# Side-chain changes in a minibinder against a DUF4158 domain-containing protein

The target is a DUF4158 domain-containing protein from Mesorhizobium sp.

Target sequence: MDRTWSRQELAEHWSLGFEELARIESKSEALRLGFAAQLKFCQLAGRFPASAAEIPDAAGCHLGDQLVRPVVELFDYDWSGRNGQRTHRRITDWSK

Starting binder: DEEDMIEKVESASEDELREIFAQIMRRARDLFEIVEENEKFVRISDLIEILFYLAEEEYEYAKRKGERKLKKLLIFLARRIERYEELIEKALSQ

Every structure and every shift in binding described here is predicted, not measured.

## Tyr53 to Ser, Glu58 to Asp

The binder is changed by Tyr53 to Ser and Glu58 to Asp. What follows for predicted binding is a large impairment relative to the incumbent, the best design so far. In the starting binder, these helix 3 residues lean on target Leu39 and Thr92, respectively. Both replacements are shorter and may fall short of those partners, though the mutant cannot be placed reliably.

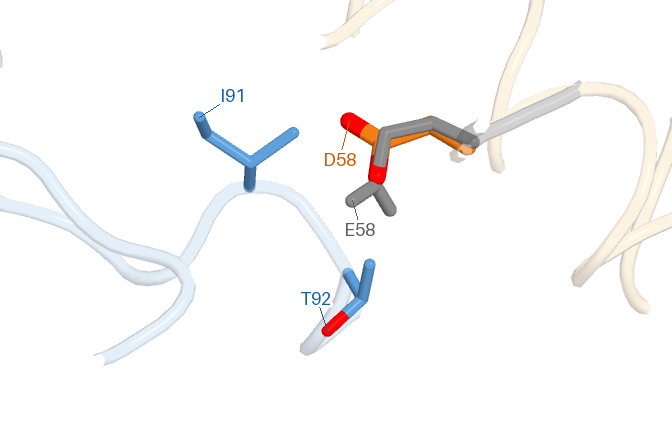
Glu58 to Asp, overlaid on the earlier pose near target Ile91 and Thr92, with the old side chain gray, the new orange and target residues blue. Here and below, any dashes link polar atoms that lie close in one sampled model; the text counts only contacts that most of the models share.

## Leu47 to Met, Leu51 to Tyr

Leu47 to Met with Leu51 to Tyr on the binder: predicted binding up versus the incumbent. Both helix 3 positions keep contact with target Phe48. Met47 gives up target Thr87, while the larger Tyr51 also reaches target Ile91. Elsewhere, binder Tyr53 meets target Arg23, and binder Tyr61 and Ala62 meet target Trp94. Broader burial plausibly explains the gain, and both changes are carried forward.

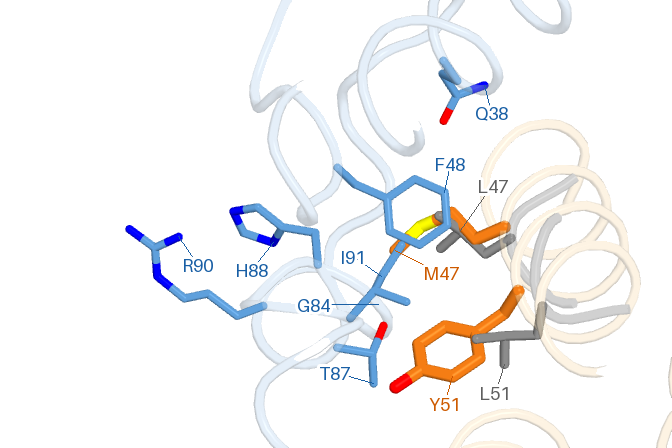
Leu47 to Met and Leu51 to Tyr, with target Phe48, Thr87 and Ile91.

## Asp46 to Ile, Tyr51 to Ile

Against the incumbent, Asp46 to Ile with Tyr51 to Ile is predicted to leave a far poorer binder. Asp46 forms a salt bridge with target Lys27 and a hydrogen bond with target Tyr77, neither possible for an isoleucine side chain. Ile51 lacks the ring that spans target Phe48 and Ile91. No dependable bound structure emerges.

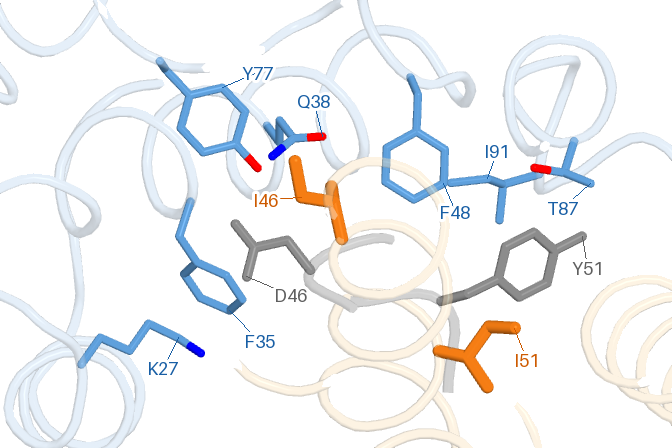
Asp46 to Ile and Tyr51 to Ile, overlaid on the earlier pose near target Lys27, Phe48, Tyr77 and Ile91.

## Arg43 to Lys, Ile50 to Phe

The binder takes Arg43 to Lys and Ile50 to Phe. Predicted binding is severely impaired, and the pose becomes uncertain. Arg43 hydrogen-bonds to target Gln38 and the backbone of Pro49 and Trp79; lysine keeps the charge but not the branched array of donors. Ile50 nestles among target Phe35, Gln38, Leu39, Cys42 and Phe48, where a ring may be too bulky.

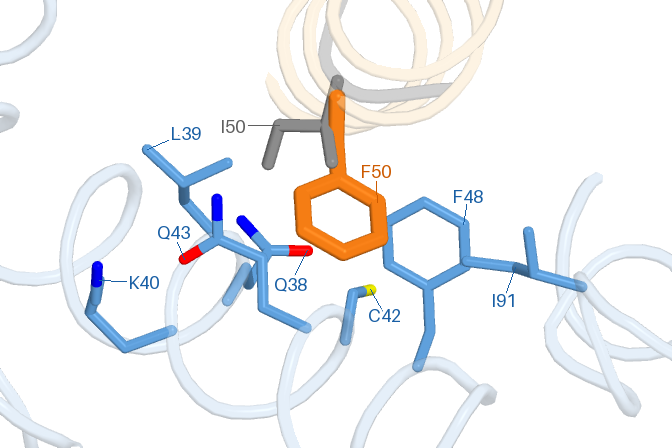
Ile50 to Phe, overlaid on the earlier pose near target Gln38, Leu39, Cys42 and Phe48.

## Phe76 to Ser, Tyr84 to Gln

Phe76 to Ser with Tyr84 to Gln in binder helix 4: predicted binding down. Phe76 rests against target Trp94, which serine only grazes, and Gln84 loses the tyrosine's faint contact with target Phe48. The binder shifts, pulling its Tyr51 from target Phe48 and Ile91 and breaking its Glu58 hydrogen bond to Trp94.

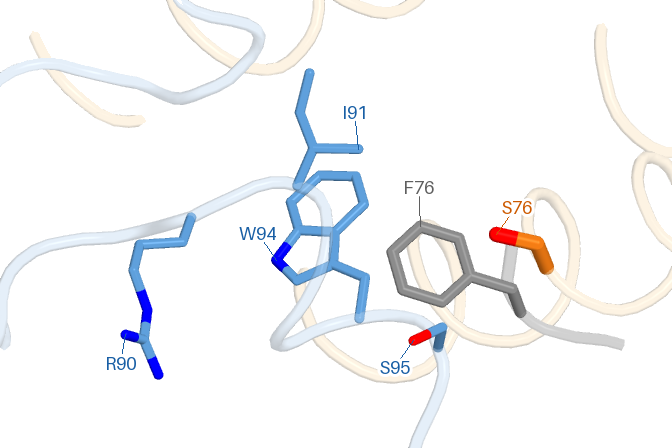
Phe76 to Ser, with target Ile91 and Trp94.

## Phe76 to Val, Tyr84 to His

Against the incumbent, Phe76 to Val with Tyr84 to His is predicted to leave a poorer binder. Valine, though hydrophobic, also only brushes target Trp94, and His84 finds no lasting partner. Binder Leu87 gains target Arg86, but binder Glu58 and Tyr61 lose their hold on Trp94. Hydrophobicity without reach seems insufficient at 76, although position 84 may share the blame.

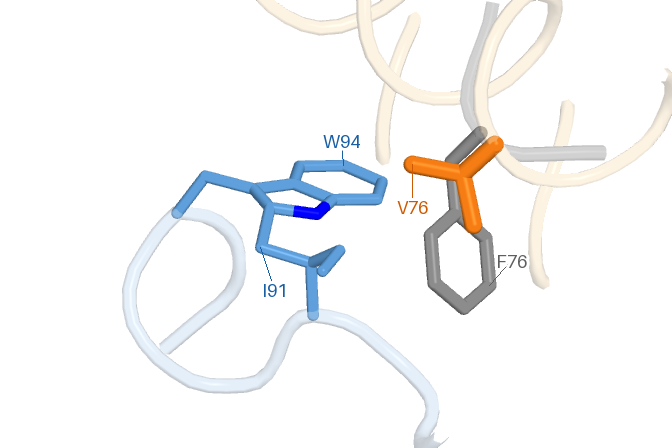
Phe76 to Val near target Ile91 and Trp94, with the old binder laid onto the new pose.

## Glu49 to Lys, Phe76 to Met

The binder is changed by Glu49 to Lys and Phe76 to Met. A large predicted impairment follows, with no trustworthy pose. Glu49 forms salt bridges with target Arg23 and Lys27, so lysine would turn attraction into repulsion. Met76 also removes the ring beside target Trp94.

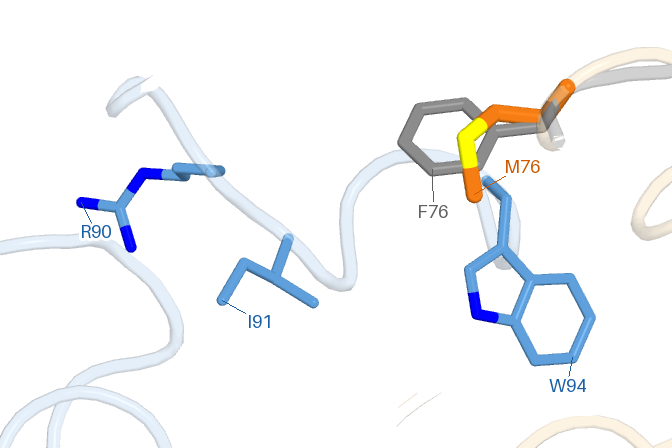
Phe76 to Met, overlaid on the earlier pose near target Ile91 and Trp94.

## Ile44 to Ser, Glu49 to Phe

Ile44 to Ser with Glu49 to Phe on the binder: predicted binding sharply down, and placement unresolved. Ile44 only skims target Asn83 and Gly84, making Glu49 the likelier source of the loss. Phenylalanine might still meet target Phe35, but cannot pair with the charges of Arg23 and Lys27.

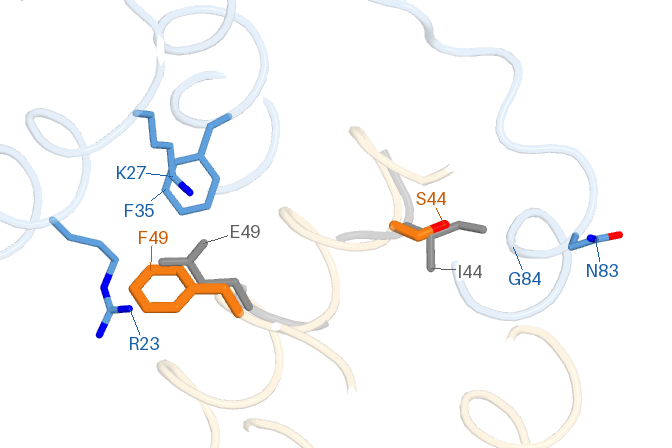
Ile44 to Ser and Glu49 to Phe, overlaid on the earlier pose near target Arg23, Lys27, Phe35 and Asn83.

## Arg43 to Gln, Lys72 to Arg

Against the incumbent, Arg43 to Gln with Lys72 to Arg is predicted to leave a much poorer binder, of uncertain pose. Glutamine is shorter and neutral, and probably cannot reproduce arginine's hydrogen bonds around target Gln38, Pro49 and Trp79. Lys72 bonds to the backbone of target Lys96, which arginine would approach with different geometry.

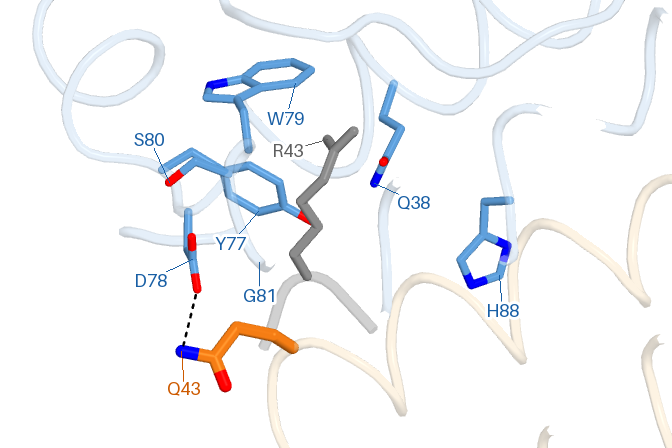
Arg43 to Gln, with target Gln38, Tyr77 and Trp79.

## Phe32 to Tyr, Arg80 to Asn

The binder takes Phe32 to Tyr and Arg80 to Asn. What follows for predicted binding is enhancement. Tyr32, in helix 2, newly brushes target Arg23, while position 80, in helix 4, trades a glancing contact with target Arg90 for one with Arg89. Removing a positive charge near these arginines may ease repulsion.

Binder Tyr53 gains a hydrogen bond to target Glu20, and binder Leu54 and Glu58 gain contact with target Cys42 and Ile91, respectively. Binder Asp46 loses its salt bridge to target Lys27. Neither change can be credited alone, and both enter the incumbent.

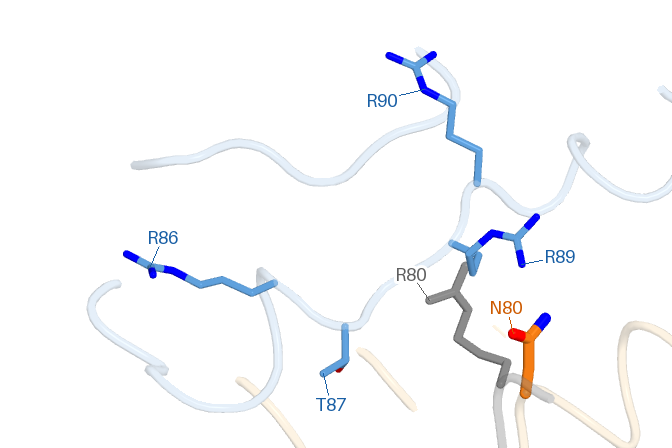
Arg80 to Asn, with target Arg89 and Arg90.

## Asp46 to Gly, Lys72 to Arg

Asp46 to Gly with Lys72 to Arg on the binder: predicted binding far down, without a reliable pose. Even lacking its salt bridge, Asp46 contacts target Phe35 and hydrogen-bonds to Tyr77. Glycine forfeits both and tends to loosen helices. Arg72 may also disturb the lysine's contacts with target Trp94 and Lys96.

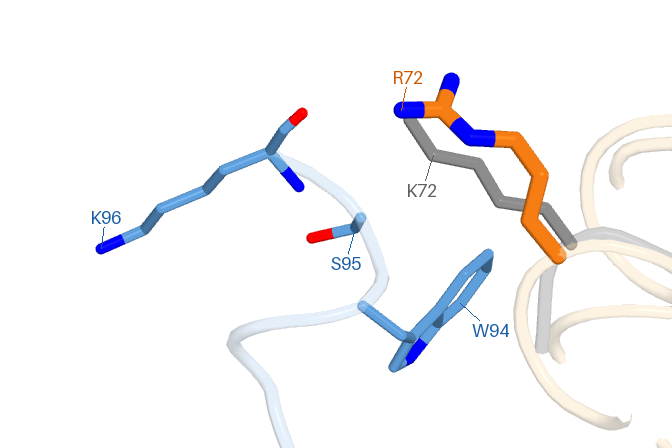
Lys72 to Arg, overlaid on the earlier pose near target Trp94 and Lys96.

## Glu39 to Ser, Ser45 to Ala

Against the incumbent, Glu39 to Ser with Ser45 to Ala is predicted to leave a poorer binder. Neither position 39, in a loop, nor 45, in helix 3, engages the target steadily before or after, and binder Phe76 even gains target Ile91. The contacts do not explain this result.

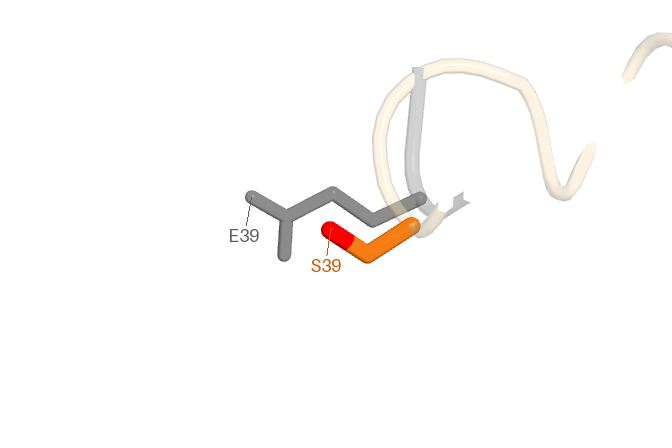
Glu39 to Ser, with no target residue near enough to draw.

## Tyr32 to Phe, Leu54 to Tyr

The binder is changed by Tyr32 to Phe and Leu54 to Tyr. Predicted binding suffers greatly. Phe32 no longer brushes target Arg23. Tyr54 adds a hydrogen bond to target Gln43, but leaves Cys42 for Leu39. Binder Tyr53 loses its bond to target Glu20, and binder Glu58 and Tyr61 release Trp94, suggesting that the bulkier ring unsettles helix 3.

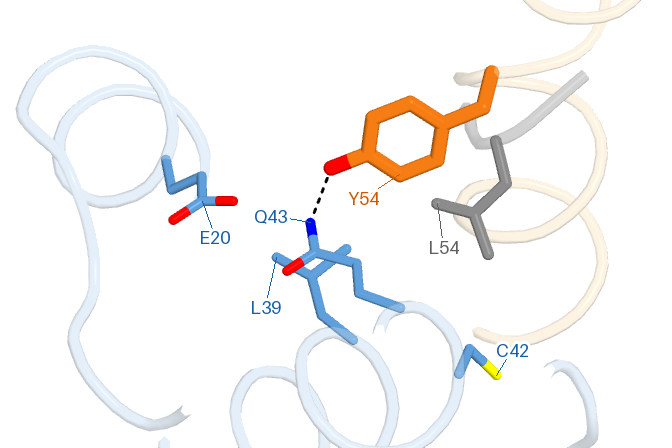
Leu54 to Tyr, with target Glu20, Leu39, Cys42 and Gln43.

## Ile44 to Phe, Arg83 to Asn

Ile44 to Phe with Arg83 to Asn on the binder: predicted binding steeply down. Position 44 stays marginal, grazing target Ser80 instead of Gly84. Arg83, in helix 4, bonds to the backbone of target Thr87 and lies along Arg89 despite their like charges; the shorter asparagine merely skims target Phe48. The binder shifts, losing contacts with target Tyr77 and Ile91.

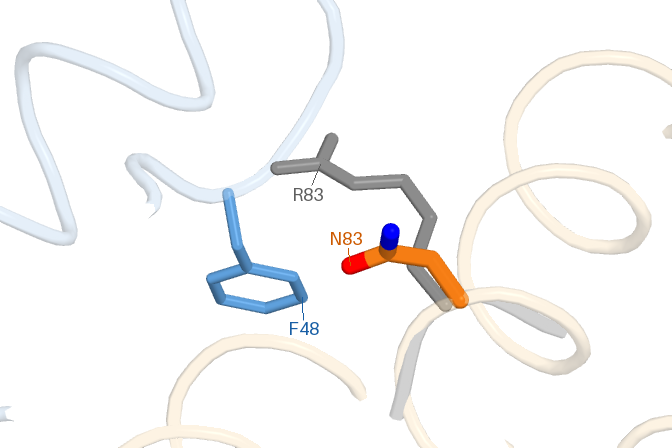
Arg83 to Asn near target Phe48, with the old binder laid onto the new pose.

## Met47 to Pro, Lys72 to Met

Against the incumbent, Met47 to Pro with Lys72 to Met is predicted to leave a far poorer binder. Pro47 keeps target Phe48 but trades Gly84 and Gln85 for Arg82, and proline may distort helix 3. Met72 abandons target Trp94 and Lys96. In the shifted pose, binder Arg43 loses target Pro49 and Trp79, and new contacts from binder Glu39 apparently cannot compensate.

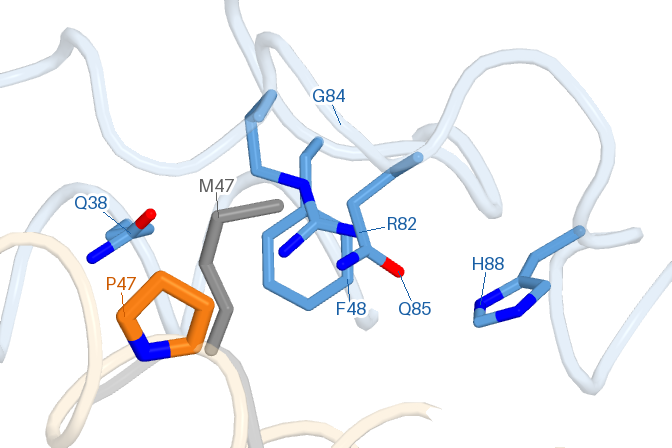
Met47 to Pro, with target Phe48, Arg82, Gly84 and Gln85.

## Met47 to Lys, Glu58 to Arg

The binder takes Met47 to Lys and Glu58 to Arg. A large predicted impairment follows, and no convincing pose. Lysine would put a charge where methionine lies against target Phe48. Arginine cannot accept a hydrogen bond from target Trp94 as glutamate can.

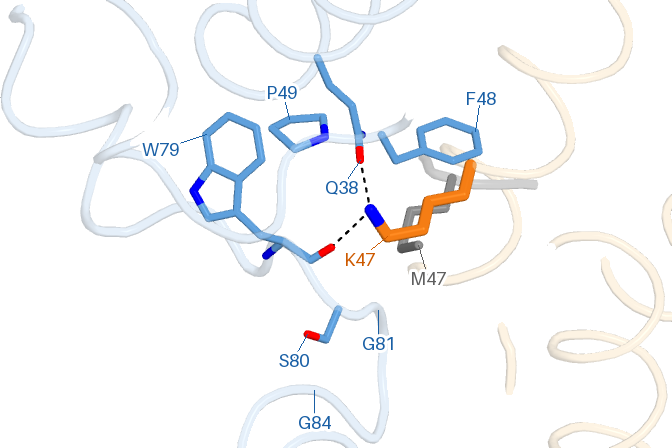
Met47 to Lys, overlaid on the earlier pose near target Gln38, Phe48 and Gly84.

## Tyr53 to Phe, Arg83 to Lys

Tyr53 to Phe with Arg83 to Lys on the binder: predicted binding far down. Phe53 still lies against target Glu20, Arg23 and Leu39, but lacks the hydroxyl that bonds to Glu20. Lys83 only grazes target Thr87, losing the backbone bond and the Arg89 contact. Two conservative changes thus each remove a hydrogen bond, plausibly explaining the drop.

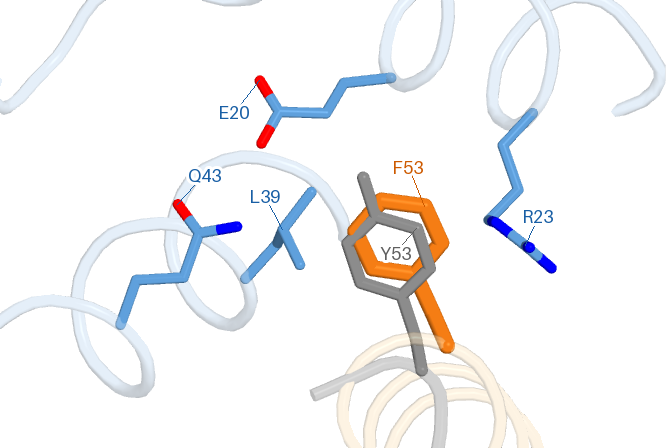
Tyr53 to Phe, with target Glu20, Arg23 and Leu39.

## Ala62 to Tyr, Leu73 to Lys

Against the incumbent, Ala62 to Tyr with Leu73 to Lys is predicted to leave a much poorer binder. Both original residues adjoin target Trp94, from helices 3 and 4. Tyr62 makes no lasting contact, and Lys73 only brushes target Ser95. The pose shifts, and binder Tyr51 and Glu58 lose target Ile91. Added bulk and charge probably spoil the tryptophan's niche.

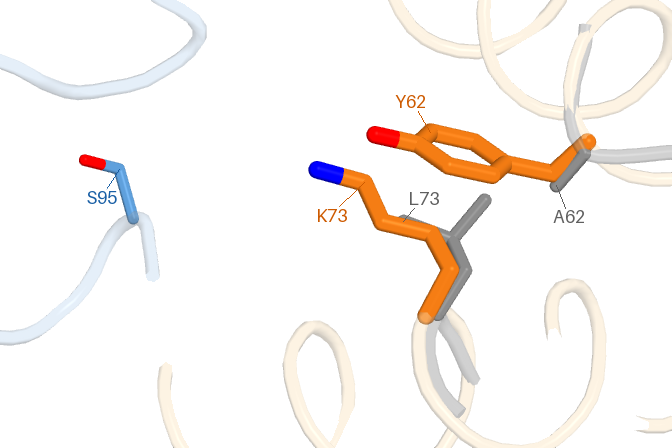
Ala62 to Tyr and Leu73 to Lys near target Ser95, with the old binder laid onto the new pose.

## The resulting design

The best design carries Phe32 to Tyr, Leu47 to Met, Leu51 to Tyr and Arg80 to Asn. It is predicted to bind far better than the starting binder, with a confidently modelled interface.

Final binder: DEEDMIEKVESASEDELREIFAQIMRRARDLYEIVEENEKFVRISDMIEIYFYLAEEEYEYAKRKGERKLKKLLIFLARNIERYEELIEKALSQ

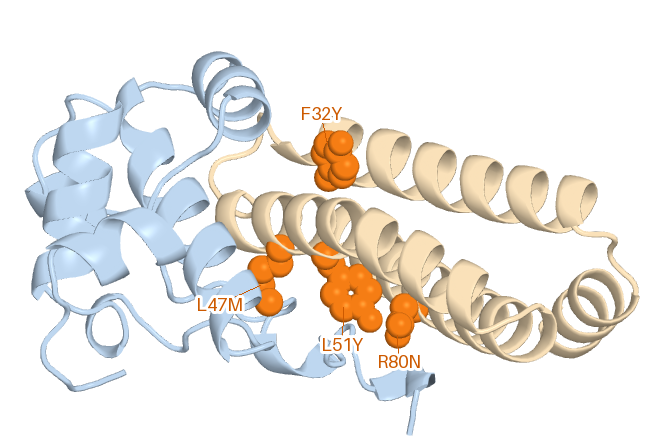
The final complex, target pale blue and binder pale orange, with side chains that differ from the start as orange spheres.

## What the target asks of a binder

Because the changes come in pairs, single-position preferences remain inferences. In binder helix 3, the predictions favor Met47, Ile50 and Leu54 over the target surface around Phe48 and Cys42, and Tyr51 reaching target Ile91. Around target Trp94 they favor a small residue at binder position 62, with nonpolar Leu73, aromatic Phe76, and Tyr61 and Lys72 alongside.

The favored polar partners are binder Arg43 and Arg83 for the target backbone, Asp46 for target Tyr77, Glu49 for Arg23 and Lys27, Tyr53 for Glu20, and Glu58 for Trp94. The salt bridge from binder Asp46 to target Lys27 appears dispensable, as it returns in several mutants predicted to bind far worse.

The predictions discourage added bulk at binder positions 50, 54 and 62, positive charge at 47, 49, 58 and 73, and proline or glycine within helix 3. They also warn against seemingly mild swaps, such as Arg to Lys or Tyr to Phe, where the original side chain makes a specific hydrogen bond.